Side-chain replacements in a minibinder against a cytochrome P450

The target was a cytochrome P450 from Sphingomonadaceae, or possibly one domain of it.

Target sequence: MTTLSAPIEHGAISVLGLILSSARRWREARDTGLAVQPHLFSELAFEGFDIMAPVLDSLMHLYEVVLRRPMRVGRGGGASQDEDLLLDLLTGTKQSRDSFGNTGAMGRTFETALLSTRIMLRKAFPIPAAY

Starting binder sequence: MLEDFLKSLRKRFSKNNGKFEQFLEYIINIFKDAYKNVVEKTKDLSEEEREKALKKFLKKYGKFFEEVLEEFSREVEREEEERRRRR

The predicted pose of the binder on its target:
Amino acid sequence: MTTLSAPIEHGAISVLGLILSSARRWREARDTGLAVQPHLFSELAFEGFDIMAPVLDSLMHLYEVVLRRPMRVGRGGGASQDEDLLLDLLTGTKQSRDSFGNTGAMGRTFETALLSTRIMLRKAFPIPAAY
Amino acid sequence: MLEDFLKSLRKRFSKNNGKFEQFLEYIINIFKDAYKNVVEKTKDLSEEEREKALKKFLKKYGKFFEEVLEEFSREVEREEEERRRRR
């Protein structure tokens, strides 16, 4: 029985679960001295996601810049507060300015990374039309 | 091949808007990194196989990034129109 898998859920939630698992793999690669983007690329090597490795690398780097510390990583199926915040920022549930205040040029760059990631995820994972 | 495509993107999507220009450069850098990853991944292939793989990458993901830029362009235009209406 596997107890350490990231949560995988259907539709938009499955995409957010994938983002969480990728953020944890990003931290693993960085913390252990692995080449980050090739590591993420192998994890995202399914249709539409092989370009997301540089996007996620950039997003995670900028997130830790605005946090001013490493992101806290959750365990098992539970998300940390930092992971929950990242997902809330990606979905637009929370705004970067409200969470971090005015962080100047780096804050604006992080906002660009959030919007870019959101648009790219929407294009890479089209949600079935609701009819 | 890559540089010609990037010049085309800059020309098509350059706007007199600082927020959009920042987004454009961010996307271009992401695309360049993705292309470099494919170059590294294919370095052991024959030259013909590698060129074919790089052409496939540019065709598939060039269109994808154009669509991303178009969506962002529409969001910027919406924000400017909304700002003008509030006066």

All complex structures, and the binding effects judged from them, were computed rather than measured.

Mutant 1. A34R, E71D and E75V were made in the starting binder, the initial reference against which mutants were compared. Ala34 grazed target Ile51 and Pro54, and Glu75 grazed Leu115 and Ile119. Glu71 lay against target Ile119 and formed salt bridges with Arg122 and Lys123. Taken together, the replacements appeared to strongly disfavor predicted binding. No reliable bound arrangement emerged, so contacts could not explain the result, although a long, charged arginine may have suited the nonpolar surface facing position 34 poorly.

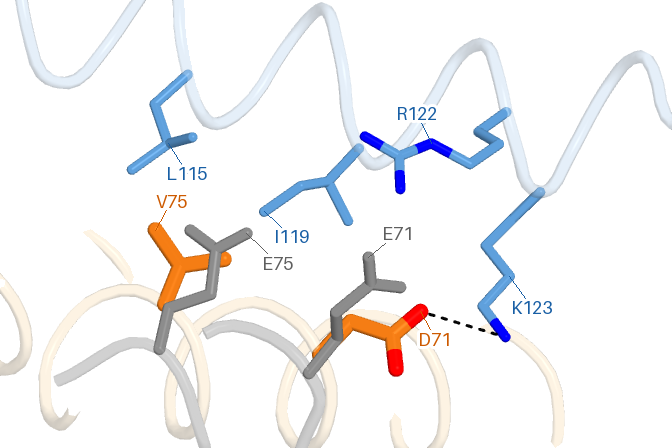
E71D and E75V near Leu115, Ile119, Arg122 and Lys123, with old side chains in gray, new ones in orange and target residues in blue. Dashes in these pictures mark polar contacts in a single prediction; the description keeps to bonds found in a majority of the models.

Mutant 2. F23L, D33R and A34F were combined. Phe23 had rested on target Thr112 and Ser116 and Asp33 on Pro54, while Ala34 only skimmed the surface. The set left predicted binding essentially unchanged. Leu23 retained Thr112 alone, Arg33 formed a salt bridge with target Asp57, and Phe34 reached Phe41 and Ile51. The added contacts brought no evident net benefit.

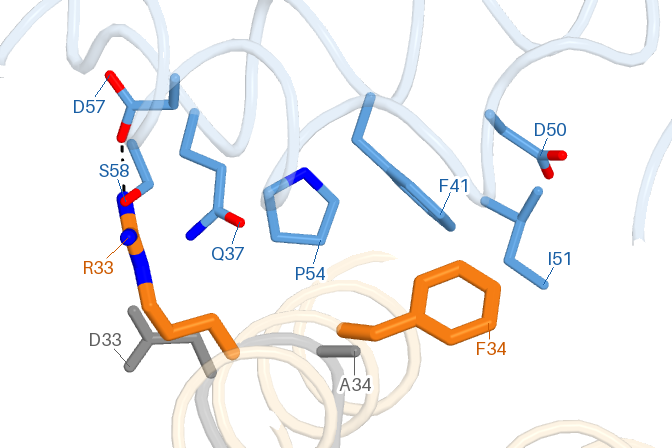
D33R and A34F beside target Gln37, Phe41, Ile51, Pro54 and Asp57.

Mutant 3. I27T was paired with E71D. Ile27 lightly touched target Ser116 and Met120, and Glu71 bridged Arg122 and Lys123. The mutant was predicted to preserve affinity. Thr27 remained marginal, while the shorter Asp71 lost target Ile119 and Arg122 but kept the Lys123 salt bridge, which may have been sufficient.

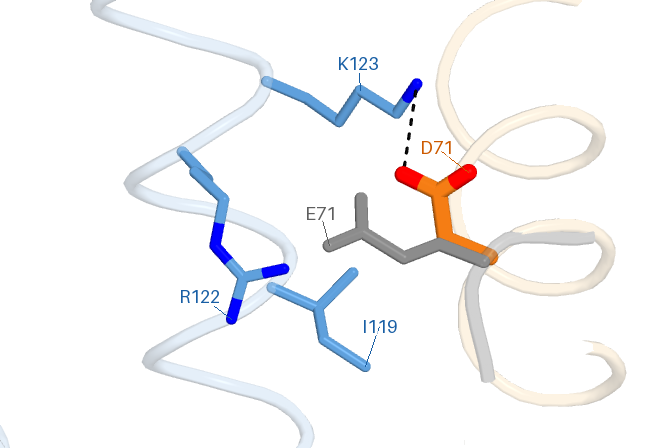
E71D beside target Ile119, Arg122 and Lys123.

Mutant 4. Q22E and K41A accompanied E71D. Gln22 had hydrogen-bonded to target Thr109, Lys41 had lain against Phe41, and Glu71 had paired with Arg122 and Lys123. Relative to the reference, the mutant was modelled as an equivalent binder. Glu22 made no stable contact, Ala41 scarcely reached the target, and Asp71 again held Lys123, now joined by binder Glu67. The original contacts of positions 22 and 41 therefore seemed dispensable.

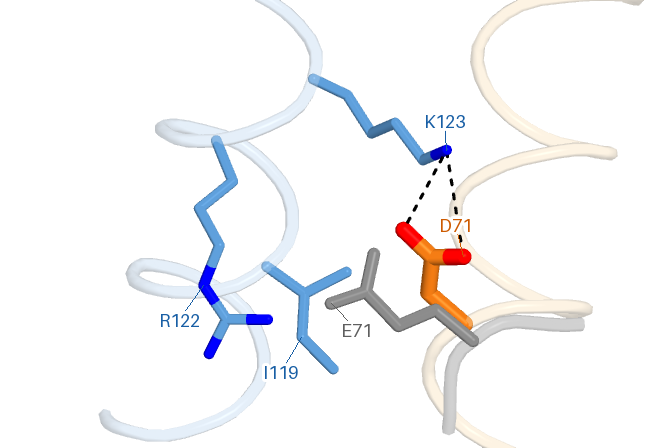
E71D with target Ile119, Arg122 and Lys123.

Mutant 5. F23A was combined with E71D, replacing the ring on target Thr112 and Ser116 and shortening the acid beside Arg122 and Lys123. With this pair, computed binding came out stronger, and the mutant became the reference. Ala23 only brushed Thr112, and Asp71 kept Ile119 and the Lys123 salt bridge. Binder Tyr26 exchanged target Ser116 for Leu62, Ile27 settled on Ser116, and Arg74 no longer lay near the like-charged Lys123. Since E71D had occurred in neutral mutants, removal of the ring may have helped by letting neighboring side chains seat better, although F23A was not tested alone.

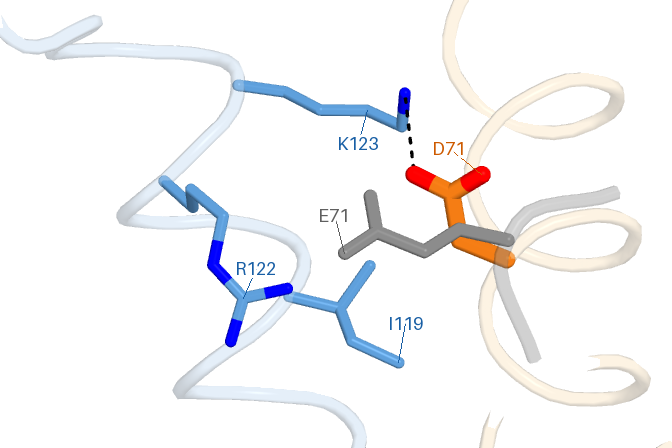
E71D and the target residues Ile119, Arg122 and Lys123.

Mutant 6. A23G and Y26H were introduced. Ala23 was barely in contact, whereas Tyr26 hydrogen-bonded to target Ser58 and packed against Leu62, Thr112 and Ala113. Together, the replacements appeared binding-neutral in the model. Gly23 still skimmed Thr112, and His26 retained only Ala113. New contacts from binder Gln22 to target Thr109 and from Ile30 to Met120 may have compensated.

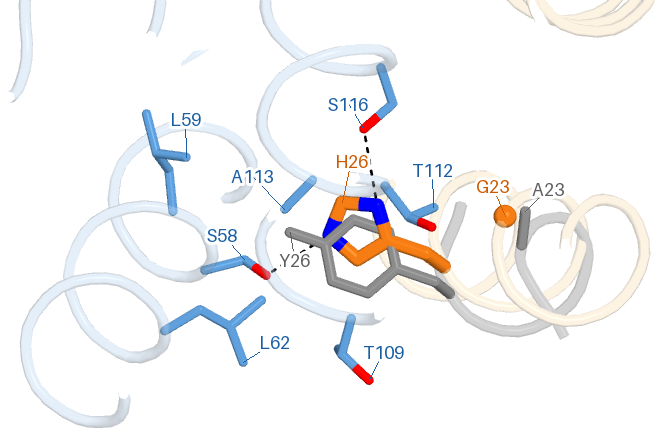
Y26H and A23G near target Ser58, Leu62, Thr112 and Ala113.

Mutant 7. Y26Q, A34I, F65Y and F72H were made together. Tyr26 bonded to target Ser58, Ala34 grazed Ile51 and Pro54, Phe65 contacted Ile51 and Met120, and Phe72 covered Thr112, Leu115, Ser116 and Ile119. The set greatly weakened predicted binding. Gln26 bonded instead to the target Thr109 backbone, Ile34 met Pro54, Tyr65 kept its partners, and His72 bonded to Ser116. Placing polar groups against nonpolar surface at positions 65 and 72 may have cost more than the new hydrogen bonds returned, but no replacement was isolated.

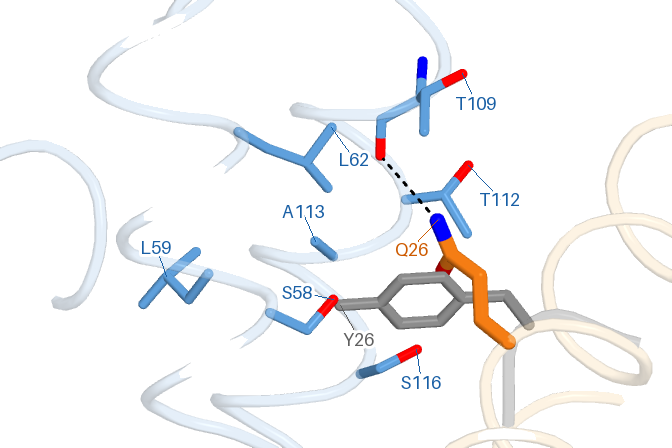
Y26Q among target Ser58, Leu62, Thr109 and Thr112.

Mutant 8. The replacements were I27H, N37L, V68Y and E75F. Ile27 lay on target Ser116 and Met120, Asn37 hydrogen-bonded to Gln37, Val68 sat among Ile119, Met120 and Lys123, and Glu75 touched Leu115 and paired with Arg122. The mutant was classed as sharply lowering predicted affinity. His27 and Tyr68 both bonded to target Ser116, Leu37 traded its hydrogen bond for packing, and Phe75 kept Leu115 without the salt bridge. Several neighboring contacts disappeared, suggesting that the larger side chains had disturbed the fit.

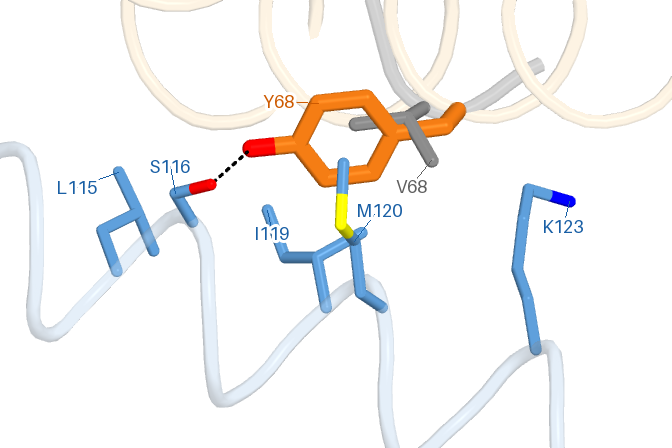
V68Y beside target Ser116, Ile119, Met120 and Lys123.

Mutant 9. E3D, D33Q and Y61K were combined. Glu3 had no stable target contact, Asp33 bonded to target Gln37 and touched Pro54, and Tyr61 bonded to Asp50 and touched Ile51. Relative to the reference, the mutant was predicted to be a better binder, and it became the new reference. Asp3 stayed off the interface, Gln33 kept the same partners, and Lys61 retained only Ile51. The contacts did not explain the gain, although removing an acid and adding a base near target Asp50 and Asp57 may have improved the charge match.

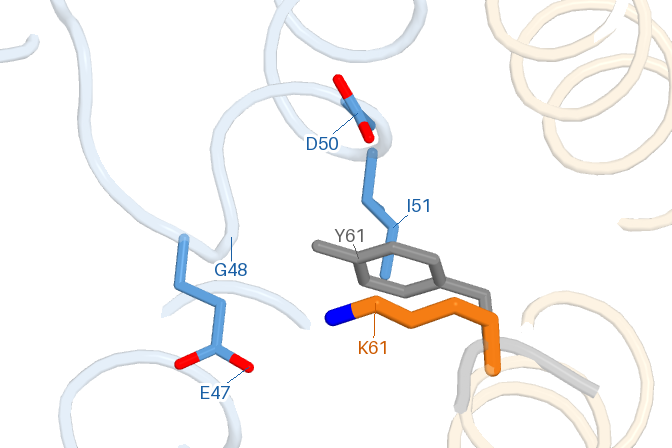
Y61K near target Glu47, Asp50 and Ile51.

Mutant 10. Q22D was paired with V68Q. Gln22 now had no persistent contact, while Val68 packed against target Ile119, Met120 and Lys123. With these replacements, modelled binding came out far weaker. Asp22 grazed Thr112, and Gln68 lost Ile119. Binder Asp67's predecessor at that position, Glu67, also left target Lys123, and Asp71 left Ile119. As with tyrosine earlier, a larger, more polar residue probably fitted poorly where valine had been.

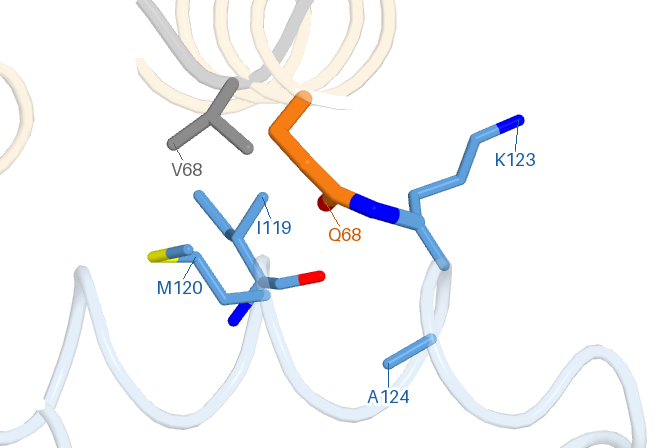
V68Q with target Ile119, Met120, Lys123 and Ala124.

Mutant 11. A23I, N37Y and F64W were introduced. Ala23 skimmed target Thr112, Asn37 bonded to Gln37, and Phe64 packed against Ile51, Met120 and Lys123. Taken together, they appeared to strongly disfavor computed binding. Ile23 remained marginal, Tyr37 exchanged the hydrogen bond for contact with target Pro38 and Phe41, and Trp64 kept the same partners. Binder Ile27, Val68 and Asp71 each lost contact with a partner, consistent with added bulk shifting the helices.

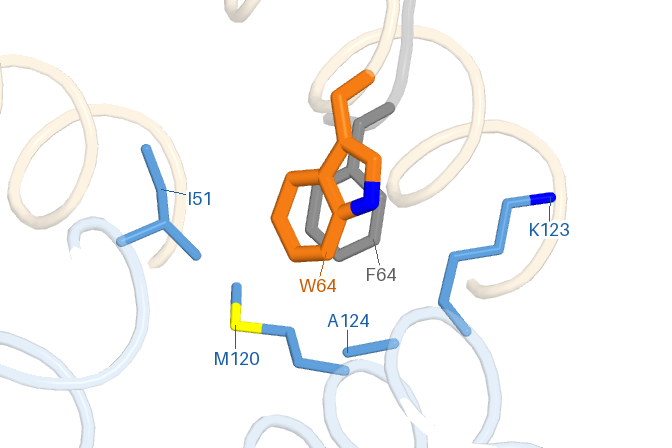
F64W against target Ile51, Met120, Lys123 and Ala124.

Mutant 12. N37S and F64M replaced the amide bonded to target Gln37 and the ring on Ile51, Met120 and Lys123. The pair weakened predicted binding. Ser37 made no lasting contact, and Met64 kept only Lys123. Serine was probably too short for the hydrogen bond and methionine a poor substitute for the flat ring, though the two effects could not be separated.

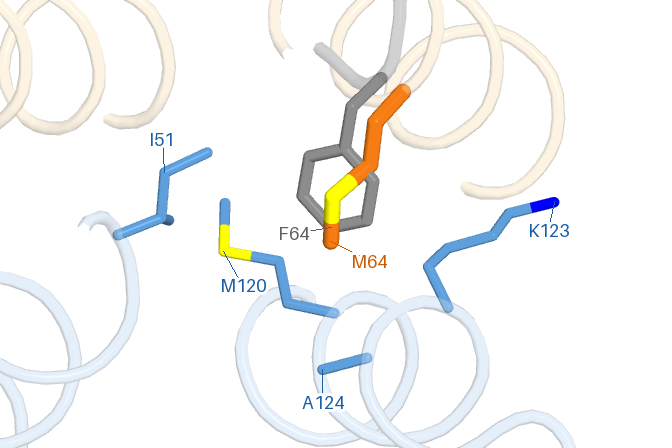
F64M beside target Ile51, Met120, Lys123 and Ala124.

Mutant 13. K19V, Y26Q and F72Y were combined. Lys19 had no stable contact, Tyr26 bonded to target Ser58, and Phe72 covered Thr112, Leu115, Ser116 and Ile119. The mutant was classed as preserving predicted affinity. Val19 remained uninvolved, Gln26 again bonded to the target Thr109 backbone, and Tyr72 kept all the ring's partners. Y26Q alone was therefore unlikely to explain the loss in mutant 7.

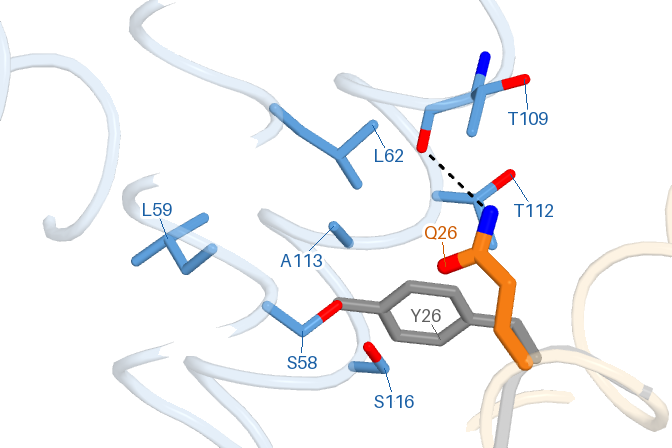
Y26Q near target Ser58, Thr109, Thr112 and Ala113.

Mutant 14. Y26W, F64K and F72M replaced the aromatic residues facing target Ser58, the Ile51 and Met120 patch, and the Leu115 and Ile119 patch, respectively. Relative to the reference, the mutant was modelled as a much poorer binder. Trp26 kept the Ser58 hydrogen bond, Met72 retained Ser116 and Ile119, and Lys64 merely bonded to the Lys123 backbone. Loss of nonpolar packing at position 64 was a plausible contributor, in line with mutant 12.

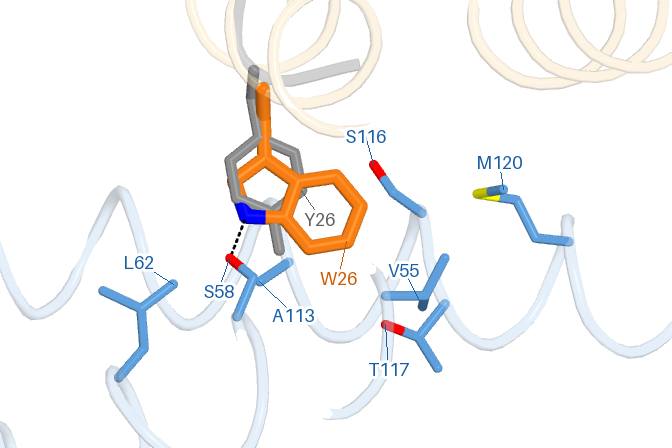
Y26W among target Val55, Ser58, Leu62, Ala113 and Ser116.

Mutant 15. K41A, A53I and F72V were made. Lys41 touched target Phe41 and paired with Asp50, Ala53 had no steady partner, and Phe72 spanned Thr112, Leu115, Ser116 and Ile119. With this set, predicted binding came out about equal to the reference. Ala41 and Ile53 made no stable contact, and Val72 kept only Ile119. Binder Lys61 took over the salt bridge to target Asp50 and Gln22 bonded to Thr112, possibly offsetting the losses.

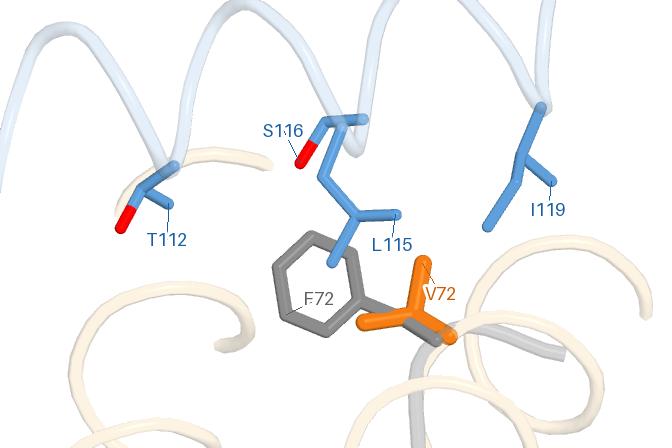
F72V beside target Thr112, Leu115, Ser116 and Ile119.

Mutant 16. S14F, F57E, E67D and E79R were combined. Of the original residues, only Glu67 had a steady contact in the reference, with target Lys123. Together, the replacements appeared to favor predicted binding, and all were retained. Phe14 stayed off the interface, Asp67 kept Lys123, and Arg79 reached Leu115. Binder Ile30 gained target Met120, and Lys61 formed a salt bridge with Asp50. These additions may have outweighed the like charges that Glu57 and Arg79 brought near target Asp50 and Arg118, respectively.

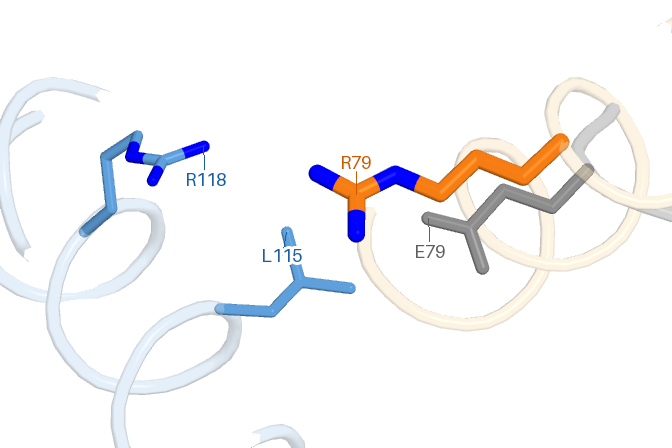
E79R beside target Leu115 and Arg118.

Mutant 16 was the best design overall, with a confidently modelled interface and much better predicted binding than the starting binder. It carried E3D, S14F, F23A, D33Q, F57E, Y61K, E67D, E71D and E79R.

Final binder sequence: MLDDFLKSLRKRFFKNNGKFEQALEYIINIFKQAYKNVVEKTKDLSEEEREKALKKELKKKGKFFEDVLEDFSREVERREEERRRRR

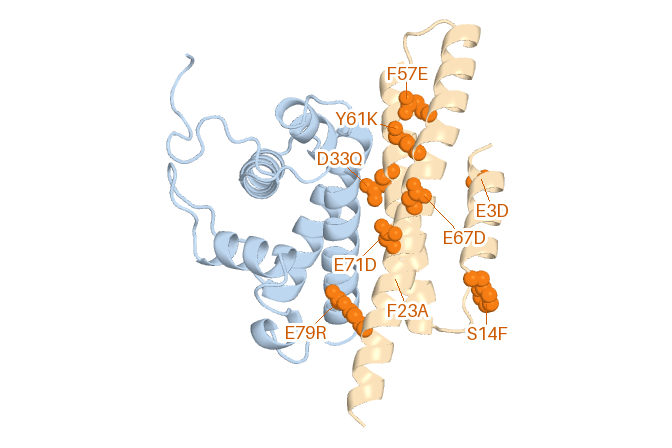
The final complex, with the target in pale blue, the binder in pale orange and side chains that differ from the start as orange spheres.

The predictions favored a nonpolar core on target Ile51, Val55, Ile119 and Met120, supplied by binder Ile27, Ile30, Phe64, Phe65 and Val68. Phenylalanine at 64, compact valine at 68 and the Asn37 hydrogen bond to target Gln37 appeared most worth keeping, since every mutant altering them fared worse, although always alongside other replacements. Tyr26 and Phe72 made broad contacts but were more tolerant, with histidine or glutamine at 26 and tyrosine or valine at 72 occurring in neutral mutants.

Around this core, the predictions favored a small residue at binder position 23, glutamine at 33, lysine at 61 facing target Asp50, and acids at 67 and 71 facing Lys123. They argued against added bulk or polar groups in the core, even where these created new hydrogen bonds.